Notebook: a nanobody against an acyl carrier protein

The surface covered here runs along the helices of a small acidic protein. At its center lies a nonpolar strip, V35, V38 and M39, with L54 and M58 off to one side. Around it sit acids (E11, D33, E43, E55) and one base, R47. The target is an acyl carrier protein from Eubacteriales, which in bacteria carries growing acyl chains during fatty acid synthesis. The binder is a nanobody of 117 residues, numbered sequentially along the chain. Every structure and every outcome below is a computed prediction; nothing has been tested at the bench.

Target sequence: MKEKILRLIEEILQVPEGRVTENTLMEELEEWDSVAQVMIIGELESRLGVRVDLEAAMEMRGAGDVLAAAGVSL

Starting nanobody: QVQLQESGGGLVQPGGSLRLSCAASGSISSGDVMGWYRQAPGKQRELVAAIFPGDVTLYADSVKGRFTISRDNAKNTVYLQMNSLKPEDTAVYYCTAILSETYIRYWGQGTQVTVSS

Modelled complex:
Amino acid sequence: MKEKILRLIEEILQVPEGRVTENTLMEELEEWDSVAQVMIIGELESRLGVRVDLEAAMEMRGAGDVLAAAGVSL
Amino acid sequence: QVQLQESGGGLVQPGGSLRLSCAASGSISSGDVMGWYRQAPGKQRELVAAIFPGDVTLYADSVKGRFTISRDNAKNTVYLQMNSLKPEDTAVYYCTAILSETYIRYWGQGTQVTVSS
């Protein structure tokens, strides 16, 4: 599950495989802006059935928050 | 491929209004994301507004309540209505489109908006 979500984030951001880890912050990647974040959350919902409201999505800071929202343990 | 052509920029006084248009050629649909970014001299490009499938919209805090994004899917065109313009809104405004199938971002060439007395 964790690897699937990290690879999905990379696919949406159009960055090389391995660039995003559980510790990667949005501020570290210019590609990871608010638009990309909404797309990532939309794909989590579409592909994995994970529901995250828009307000919560905009408060996230990185991959750790995305994983937590998808129910992936630390 | 997608080509994006912005229009509607220009010089306007503070408090004035402008309406930007961006016509897309190629395969763009209501399932894709379209939006507007802007870049002022010496600053990083920043999000202004975006419209997502289902007409979900996202705005930068600095423009909320003043700018409105909308889309005409029949014309493959996105609009940015800009009201209550301030000198701080002066920038080159870029149209963008992101295909849902590939996540590739396409950019227009930009249109200058200048808010000055």

In the modelled starting complex, the binder's Y103, in CDR3, rests on the target's E11, I12, Q14, M39 and E43 and hydrogen-bonds to E43 and R47. R105 forms a salt bridge with D33, and framework residue Y37 hydrogen-bonds to the same acid. V33 and I98 touch M39, F52 covers V35 and V38, and L58 meets S34 and V35. The backbone of T102 hydrogen-bonds to Q14. This design is the first incumbent; each step changes the incumbent of the moment.

Step 1. I98L/Y103R yields a binder predicted to grip the target far less firmly than the incumbent, which stays. The model places neither new side chain reliably, so only the old contacts can be read: I98 against M39, and Y103 across E11, I12, Q14, M39 and E43 with its two hydrogen bonds. Arginine gives up the aromatic ring that covers this patch, a likely part of the loss, though I98L changes alongside it.

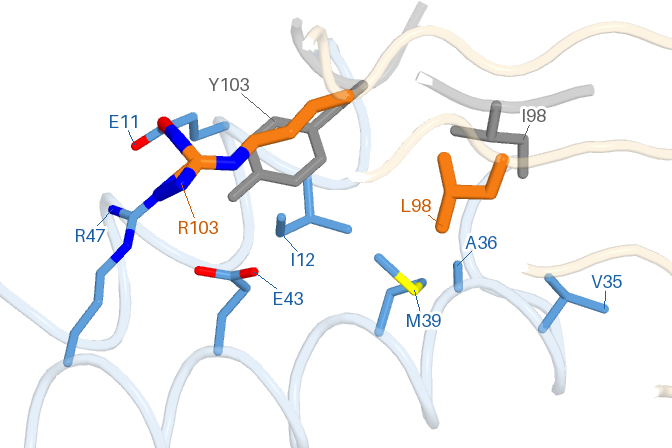
Close-up of I98L and Y103R near E11, I12, V35, A36, M39, E43 and R47; old side chains are gray, new ones orange and target residues blue. In every panel, a dashed line is a polar contact in that particular model; a bond that most other predictions lack is treated as absent in the text.

Step 2. In the T57G/Y103R variant, predicted recognition of the target is much poorer than in the incumbent, which is kept. T57, in CDR2, only grazes L54, whereas Y103 holds the broad contact around M39 and E43. The variant's interface is not modelled with confidence. Losing the tyrosine ring probably matters more than trimming a marginal contact, but the pair does not separate the two.

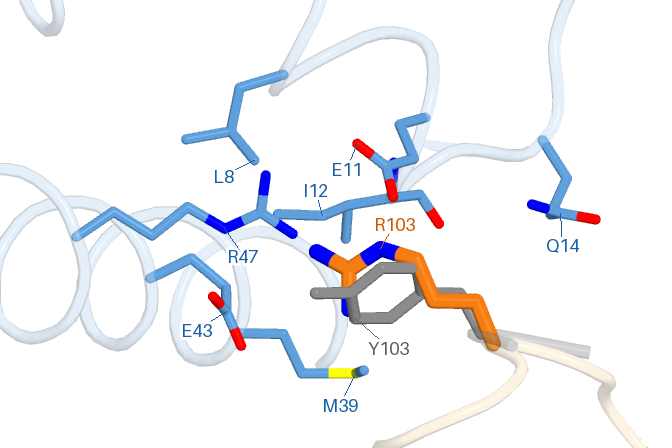
Close-up of Y103R, laid onto the earlier design's pose, with L8, E11, I12, Q14, M39, E43 and R47.

Step 3. The predicted effect of V33I/T57S on binding is neutral, and the incumbent is retained. I33 still rests on M39, as V33 does; S57 loses the faint touch on L54. Elsewhere, Y37 gives up V35 and Y103 gives up M39. Isoleucine is nonpolar like valine and only slightly larger, which may be why the exchange is tolerated.

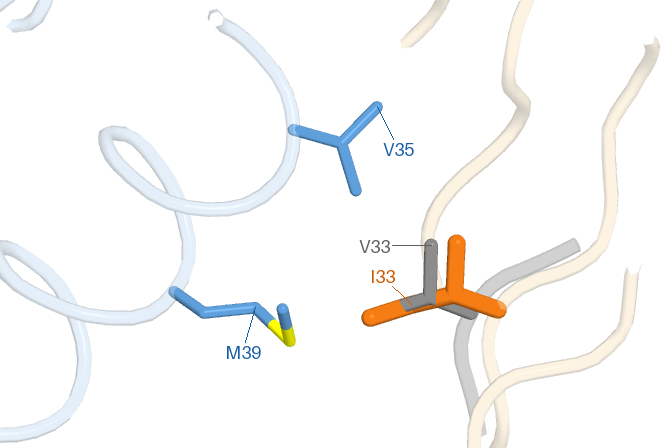
Close-up of V33I beside V35 and M39.

Step 4. The F52L/R105T variant is scored against the incumbent, and its predicted binding is judged far worse; the incumbent stands. F52 lies on V35 and V38, and R105 pairs with D33. Neither replacement settles into a trustworthy position. Threonine carries no charge, so it cannot rebuild the salt bridge, a plausible source of some of the damage. The share due to F52L is unknown.

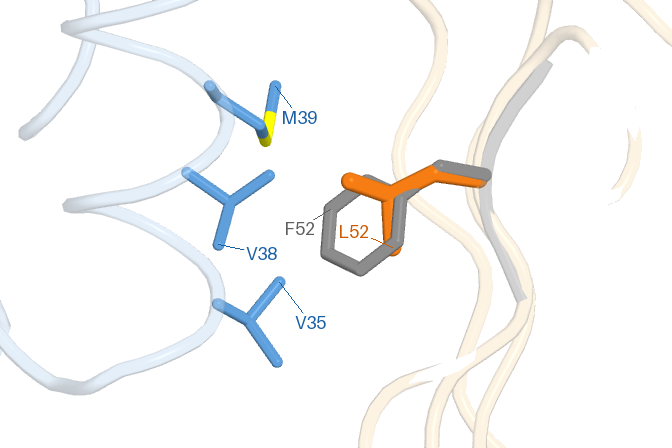
Close-up of F52L, laid onto the earlier design's pose, with V35, V38 and M39.

Step 5. L58F/Y103I yields a binder that, by prediction, holds the target far less firmly than the incumbent, which remains. L58 sits against S34 and V35 in the incumbent, and Y103 bonds to E43 and R47. The new contacts are too uncertain to read. Isoleucine's side chain is nonpolar and cannot replace those hydrogen bonds, which likely contributes; what L58F does is hidden.

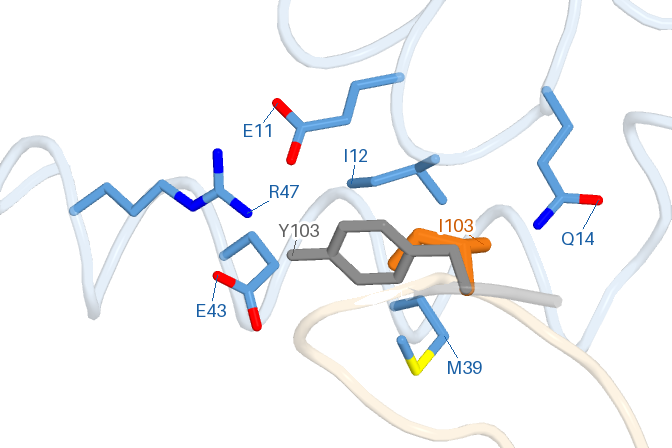
Close-up of Y103I with E11, I12, Q14, M39, E43 and R47.

Step 6. In the V33F/Y103V variant, modelled recognition of the target is far poorer than in the incumbent, and nothing is carried forward. V33 touches M39, while Y103 spans the patch from E11 to E43. The prediction gives no dependable placement for F33 or V103. Valine is smaller than tyrosine and lacks its hydroxyl, so it probably leaves much of that patch unserved. V33F may add to the loss.

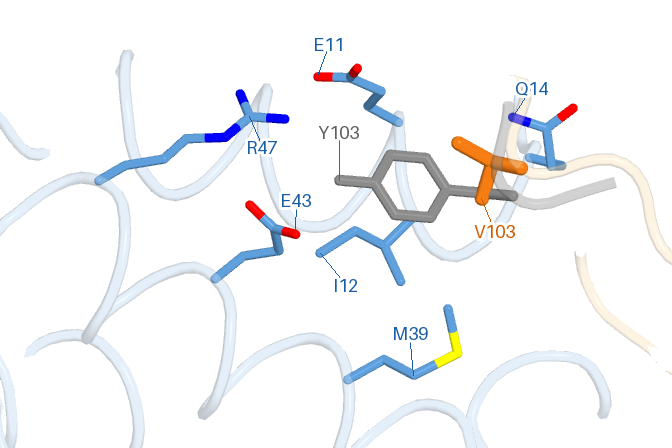
Close-up of Y103V, laid onto the earlier design's pose, with E11, I12, Q14, M39, E43 and R47.

Step 7. The predicted effect of F52W/L58E on binding is strongly negative, and the incumbent stays. Both substitutions fall in CDR2, where F52 covers V35 and V38 and L58 covers S34 and V35. The replacements have no reliable modelled contacts. Glutamate brings a negative charge to a nonpolar contact on an acidic target, a likely penalty, although the larger tryptophan could also be at fault.

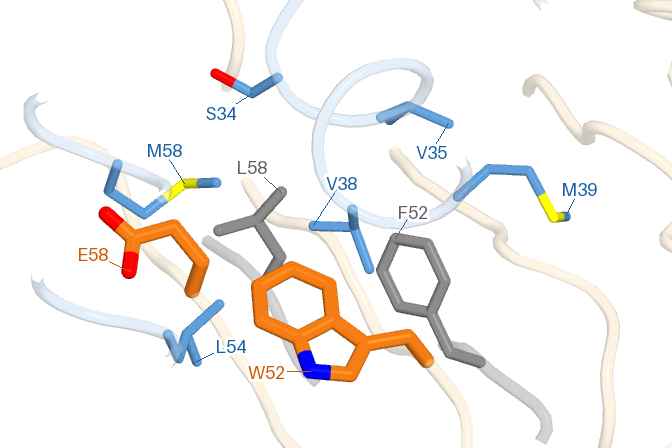
Close-up of F52W and L58E with S34, V35, V38, M39, L54 and M58.

Step 8. The I98P/Y103F variant is scored against the incumbent, and its predicted binding is judged far worse, so the incumbent holds. Phenylalanine keeps the ring of Y103 but not the hydroxyl, and its side chain cannot hydrogen-bond to E43 or R47. That probably costs something. Proline also replaces I98, the neighbor of M39, and with the variant's pose in doubt the two effects cannot be divided.

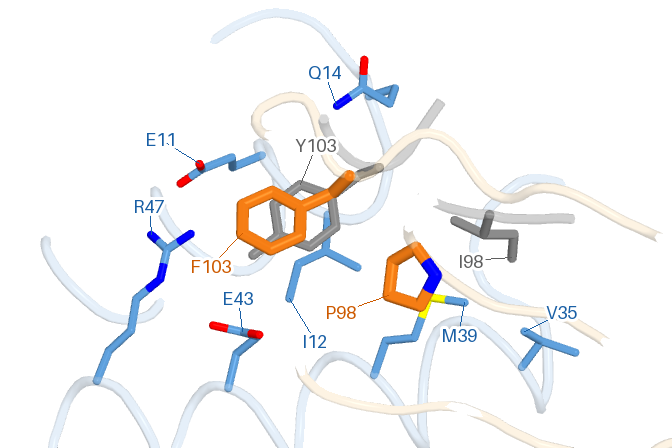
Close-up of I98P and Y103F with E11, I12, Q14, V35, M39, E43 and R47.

Step 9. T57F/T102L yields a binder predicted to grip the target about as firmly as the incumbent, which is kept. F57 grazes L54 no more usefully than T57 does. L102 keeps the hydrogen bond to Q14, as might be expected when the backbone, not the side chain, makes it. Y103 loses its touch on M39, with no clear change in the overall prediction.

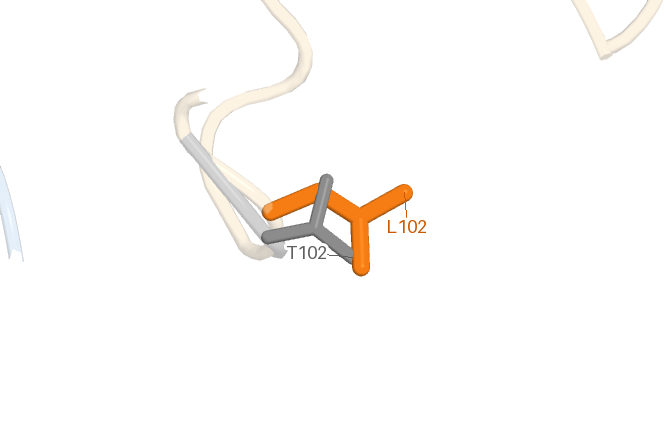
Close-up of T102L, with no target residue close enough to be drawn.

Step 10. In the F52M/L58Y variant, predicted recognition of the target is improved over the incumbent, and this design becomes the new incumbent. M52 keeps V38 but exchanges V35 for L54. Y58 leaves S34 and V35 for L54, E55 and M58. V33 now also reaches V38, and T96 reaches V35. Tyrosine's larger aromatic side chain plausibly suits the mixed surface around L54 and M58, but the gain belongs to the pair.

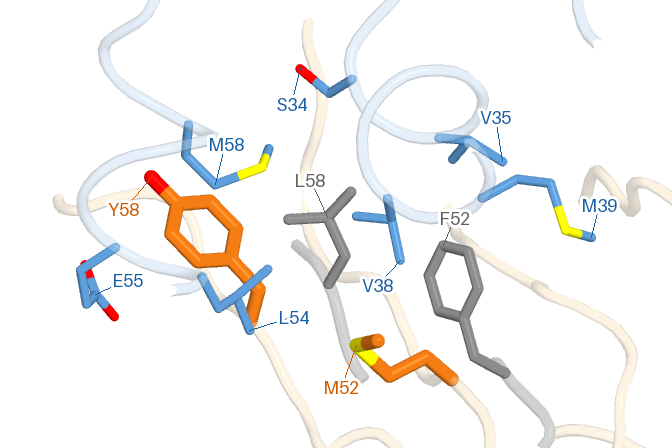
Close-up of F52M and L58Y with S34, V35, V38, M39, L54, E55 and M58.

Step 11. The predicted effect of T102N/I104P on binding is positive, and the variant replaces the incumbent. In the step 10 design T102 only skims Q14; N102 hydrogen-bonds to it through its backbone. Residue 104 has no steady target contact before or after. Framework residue K64 gains a salt bridge with E55, a sensible pairing of opposite charges. How the two substitutions bring this about is not evident from the contacts.

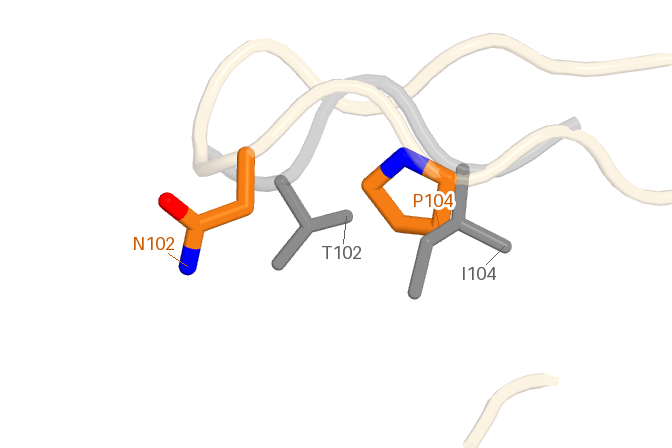
Close-up of T102N and I104P, with no target residue close enough to be drawn.

Step 12. The V33L/I98A variant is scored against the incumbent, and its predicted binding is judged far worse; the step 11 design stays. There, V33 touches V35, V38 and M39, and I98 touches V35, A36 and M39. No firm contacts can be assigned to the replacements. Alanine is much smaller than isoleucine and probably covers less of the nonpolar strip, though V33L may share the blame.

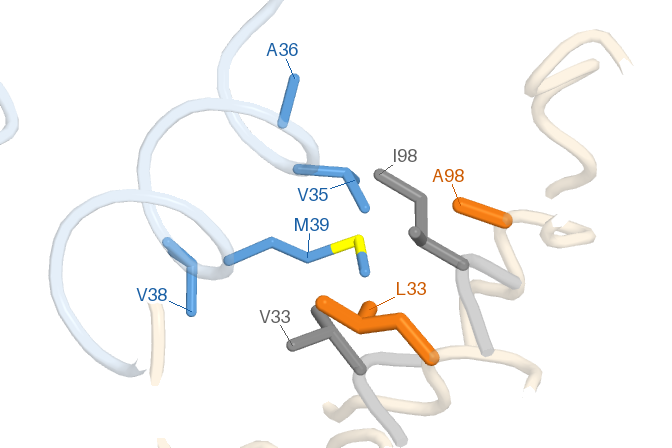
Close-up of V33L and I98A with V35, A36, V38 and M39.

Step 13. V56W/Y58R yields a binder that, in the prediction, grips the target far less firmly than the incumbent, which remains. Here contacts can be read. R58 forms a salt bridge with E55 and keeps M58, but loses L54, while K64 loses its own bridge to E55. The new charge pair thus seems to replace an old one at the expense of nonpolar contact. W56 finds no steady partner.

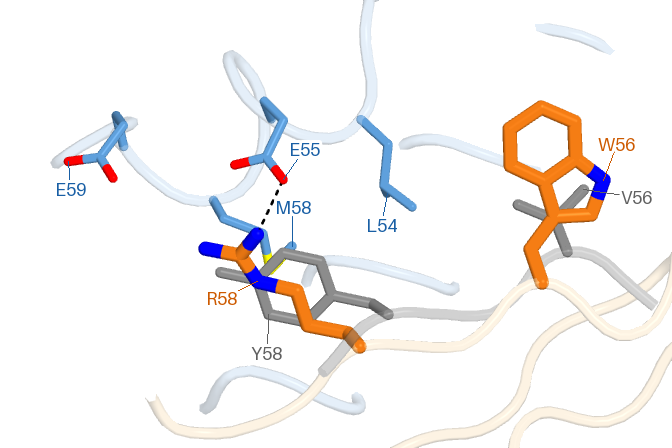
Close-up of V56W and Y58R with L54, E55, M58 and E59.

Step 14. In the Y58L/Y103R variant, expected recognition of the target is far poorer than in the incumbent, which is retained. Y58 covers L54, E55 and M58, and Y103 covers E11, I12, M39 and E43 while bonding to E43 and R47. Both positions lose an aromatic ring, a likely common weakness, but the modelled interface is too unsure to show which loss weighs more.

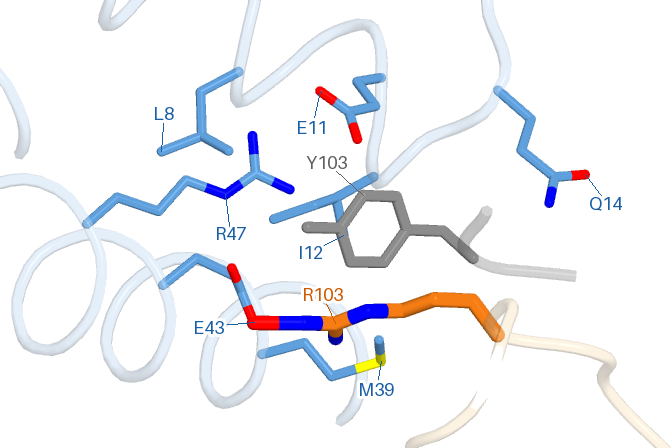
Close-up of Y103R with L8, E11, I12, Q14, M39, E43 and R47.

Step 15. The predicted effect of I98R/N102Y on binding is heavily negative, and the incumbent is unchanged. I98 lies against V35, A36 and M39, and N102 offers its backbone to Q14. Neither new residue is positioned with confidence. Arginine's charge is poorly matched to that nonpolar trio, a probable cause, with N102Y an unresolved second factor.

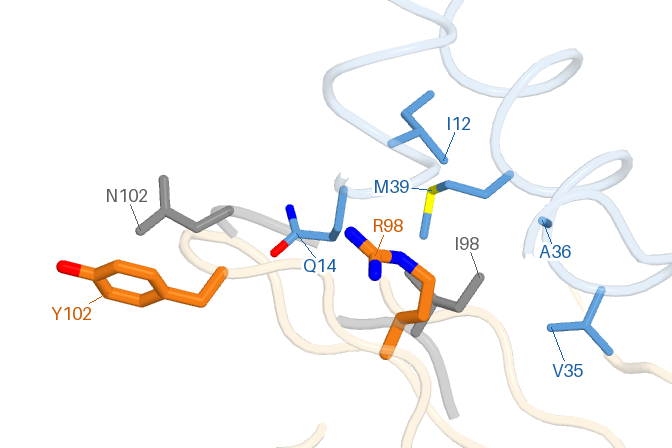
Close-up of I98R and N102Y, laid onto the earlier design's pose, with I12, Q14, V35, A36 and M39.

Step 16. The V33F/M52P variant is scored against the incumbent, and its predicted binding is judged worse, so it is set aside. F33 keeps V35, V38 and M39. P52 keeps V38 but trades L54 for G42. L47 gains V35 and V38, and P53 gains M39, yet Y37 loses its hydrogen bonds to D33 and to the backbone of S34 and V35. Those lost polar contacts may outweigh the added nonpolar ones.

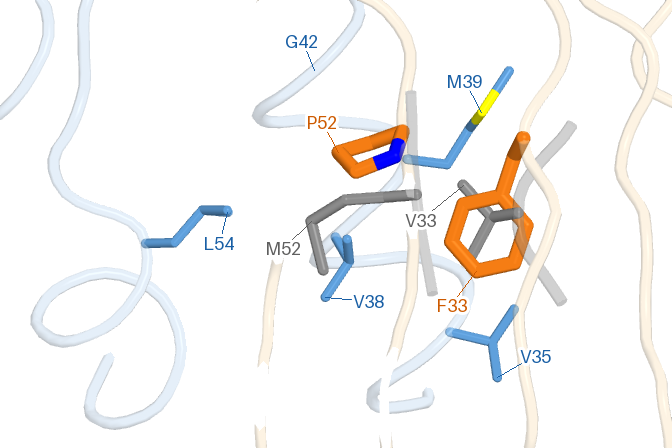
Close-up of V33F and M52P with V35, V38, M39, G42 and L54.

Step 17. V33N/Y103F yields a binder predicted to hold the target far less firmly than the incumbent, which stays. Asparagine sets a polar side chain where V33 meets V35, V38 and M39, and phenylalanine again lacks the hydroxyl that Y103 has near E43 and R47. Either mismatch could hurt. With no dependable pose, the contacts do not rank them.

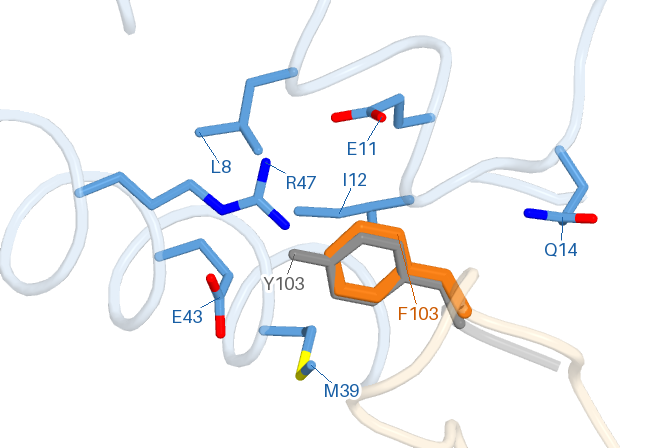
Close-up of Y103F with L8, E11, I12, Q14, M39, E43 and R47.

Step 18. In the Y103K/R105M variant, predicted recognition of the target is far poorer than in the incumbent, which is kept. Lysine has no ring to spread over the I12 and M39 patch, and uncharged methionine cannot form the salt bridge that R105 makes with D33. Both losses probably count, but the variant's own contacts remain unclear.

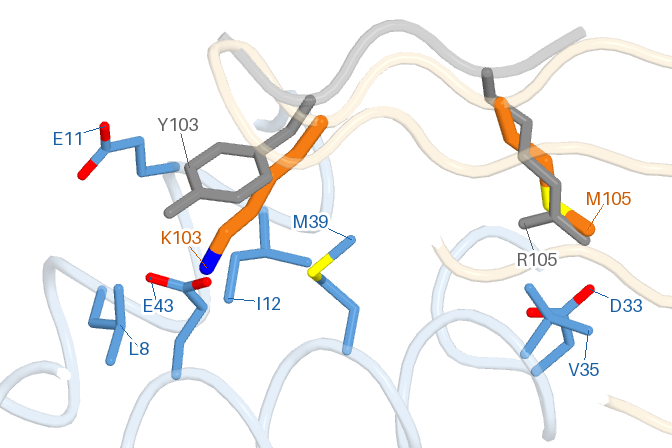
Close-up of Y103K and R105M, laid onto the earlier design's pose, with L8, E11, I12, D33, V35, M39 and E43.

Step 19. The predicted effect of I98V/R105K on binding is strongly negative, and the incumbent remains. K105 keeps the salt bridge with D33 and the contact with V35, and its side chain adds a hydrogen bond to the backbone of E31. V98, slightly smaller, loses A36. V33 loses V35 and M52 loses L54, while Y37 gains S34 and A50 gains V38. These modest shifts do not fully explain so large a drop.

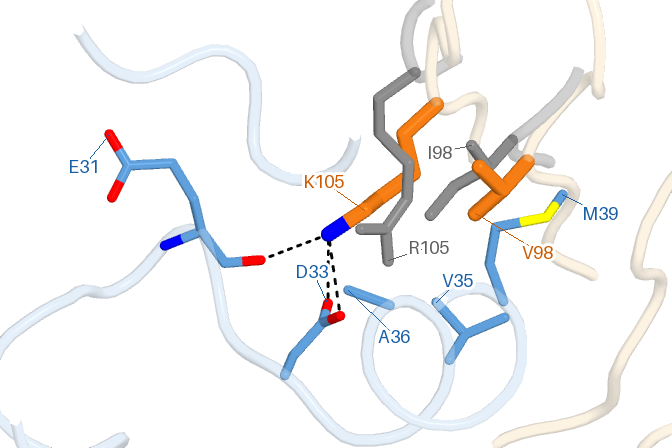
Close-up of I98V and R105K with E31, D33, V35, A36 and M39.

The best design overall is the one from step 11, carrying F52M, L58Y, T102N and I104P. It is predicted to bind far better than the starting nanobody, and its modelled interface is confident.

Final nanobody: QVQLQESGGGLVQPGGSLRLSCAASGSISSGDVMGWYRQAPGKQRELVAAIMPGDVTYYADSVKGRFTISRDNAKNTVYLQMNSLKPEDTAVYYCTAILSENYPRYWGQGTQVTVSS

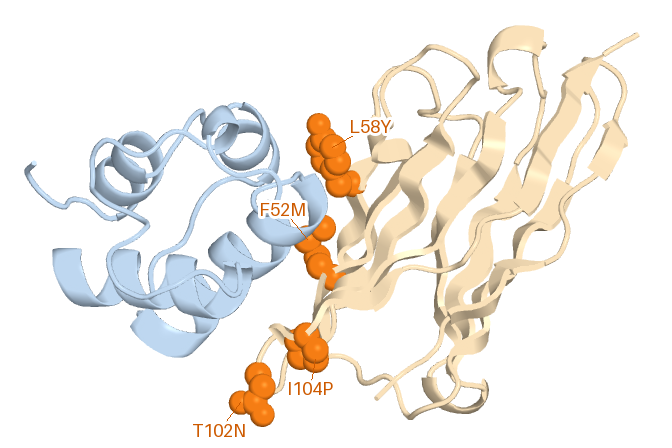
The whole final complex, target pale blue and binder pale orange, with side chains that differ from the start as orange spheres.

What this target wants from a binder, as far as the predictions favor anything, is a nonpolar center with well-placed polar contacts around it. Position 103 favors tyrosine, which joins an aromatic ring to hydrogen bonds with E43 and R47. Arginine, lysine, isoleucine, valine and phenylalanine all fare far worse there, though always with a second substitution. Position 105 favors arginine facing D33; even lysine, which keeps the salt bridge, appears in a much weaker pair.

Against V35, V38 and M39, position 33 wants a compact nonpolar side chain: valine serves, and isoleucine appears tolerated. Position 98 is best left as isoleucine, since every pair that alters it falls far behind. In CDR2, M52 with Y58 is the favored combination, reaching L54 and M58; glutamate or arginine at 58 is best avoided, with the caveat that each is tried only in a pair. K64 adds a useful charge partner for E55.

Position 102 meets Q14 through its backbone, so its side chain seems less constrained, although the pair containing tyrosine there does badly. Position 57 contributes little direct contact. The safest reading is to protect Y103, R105 and I98, and to look for gains around L54, E55 and M58.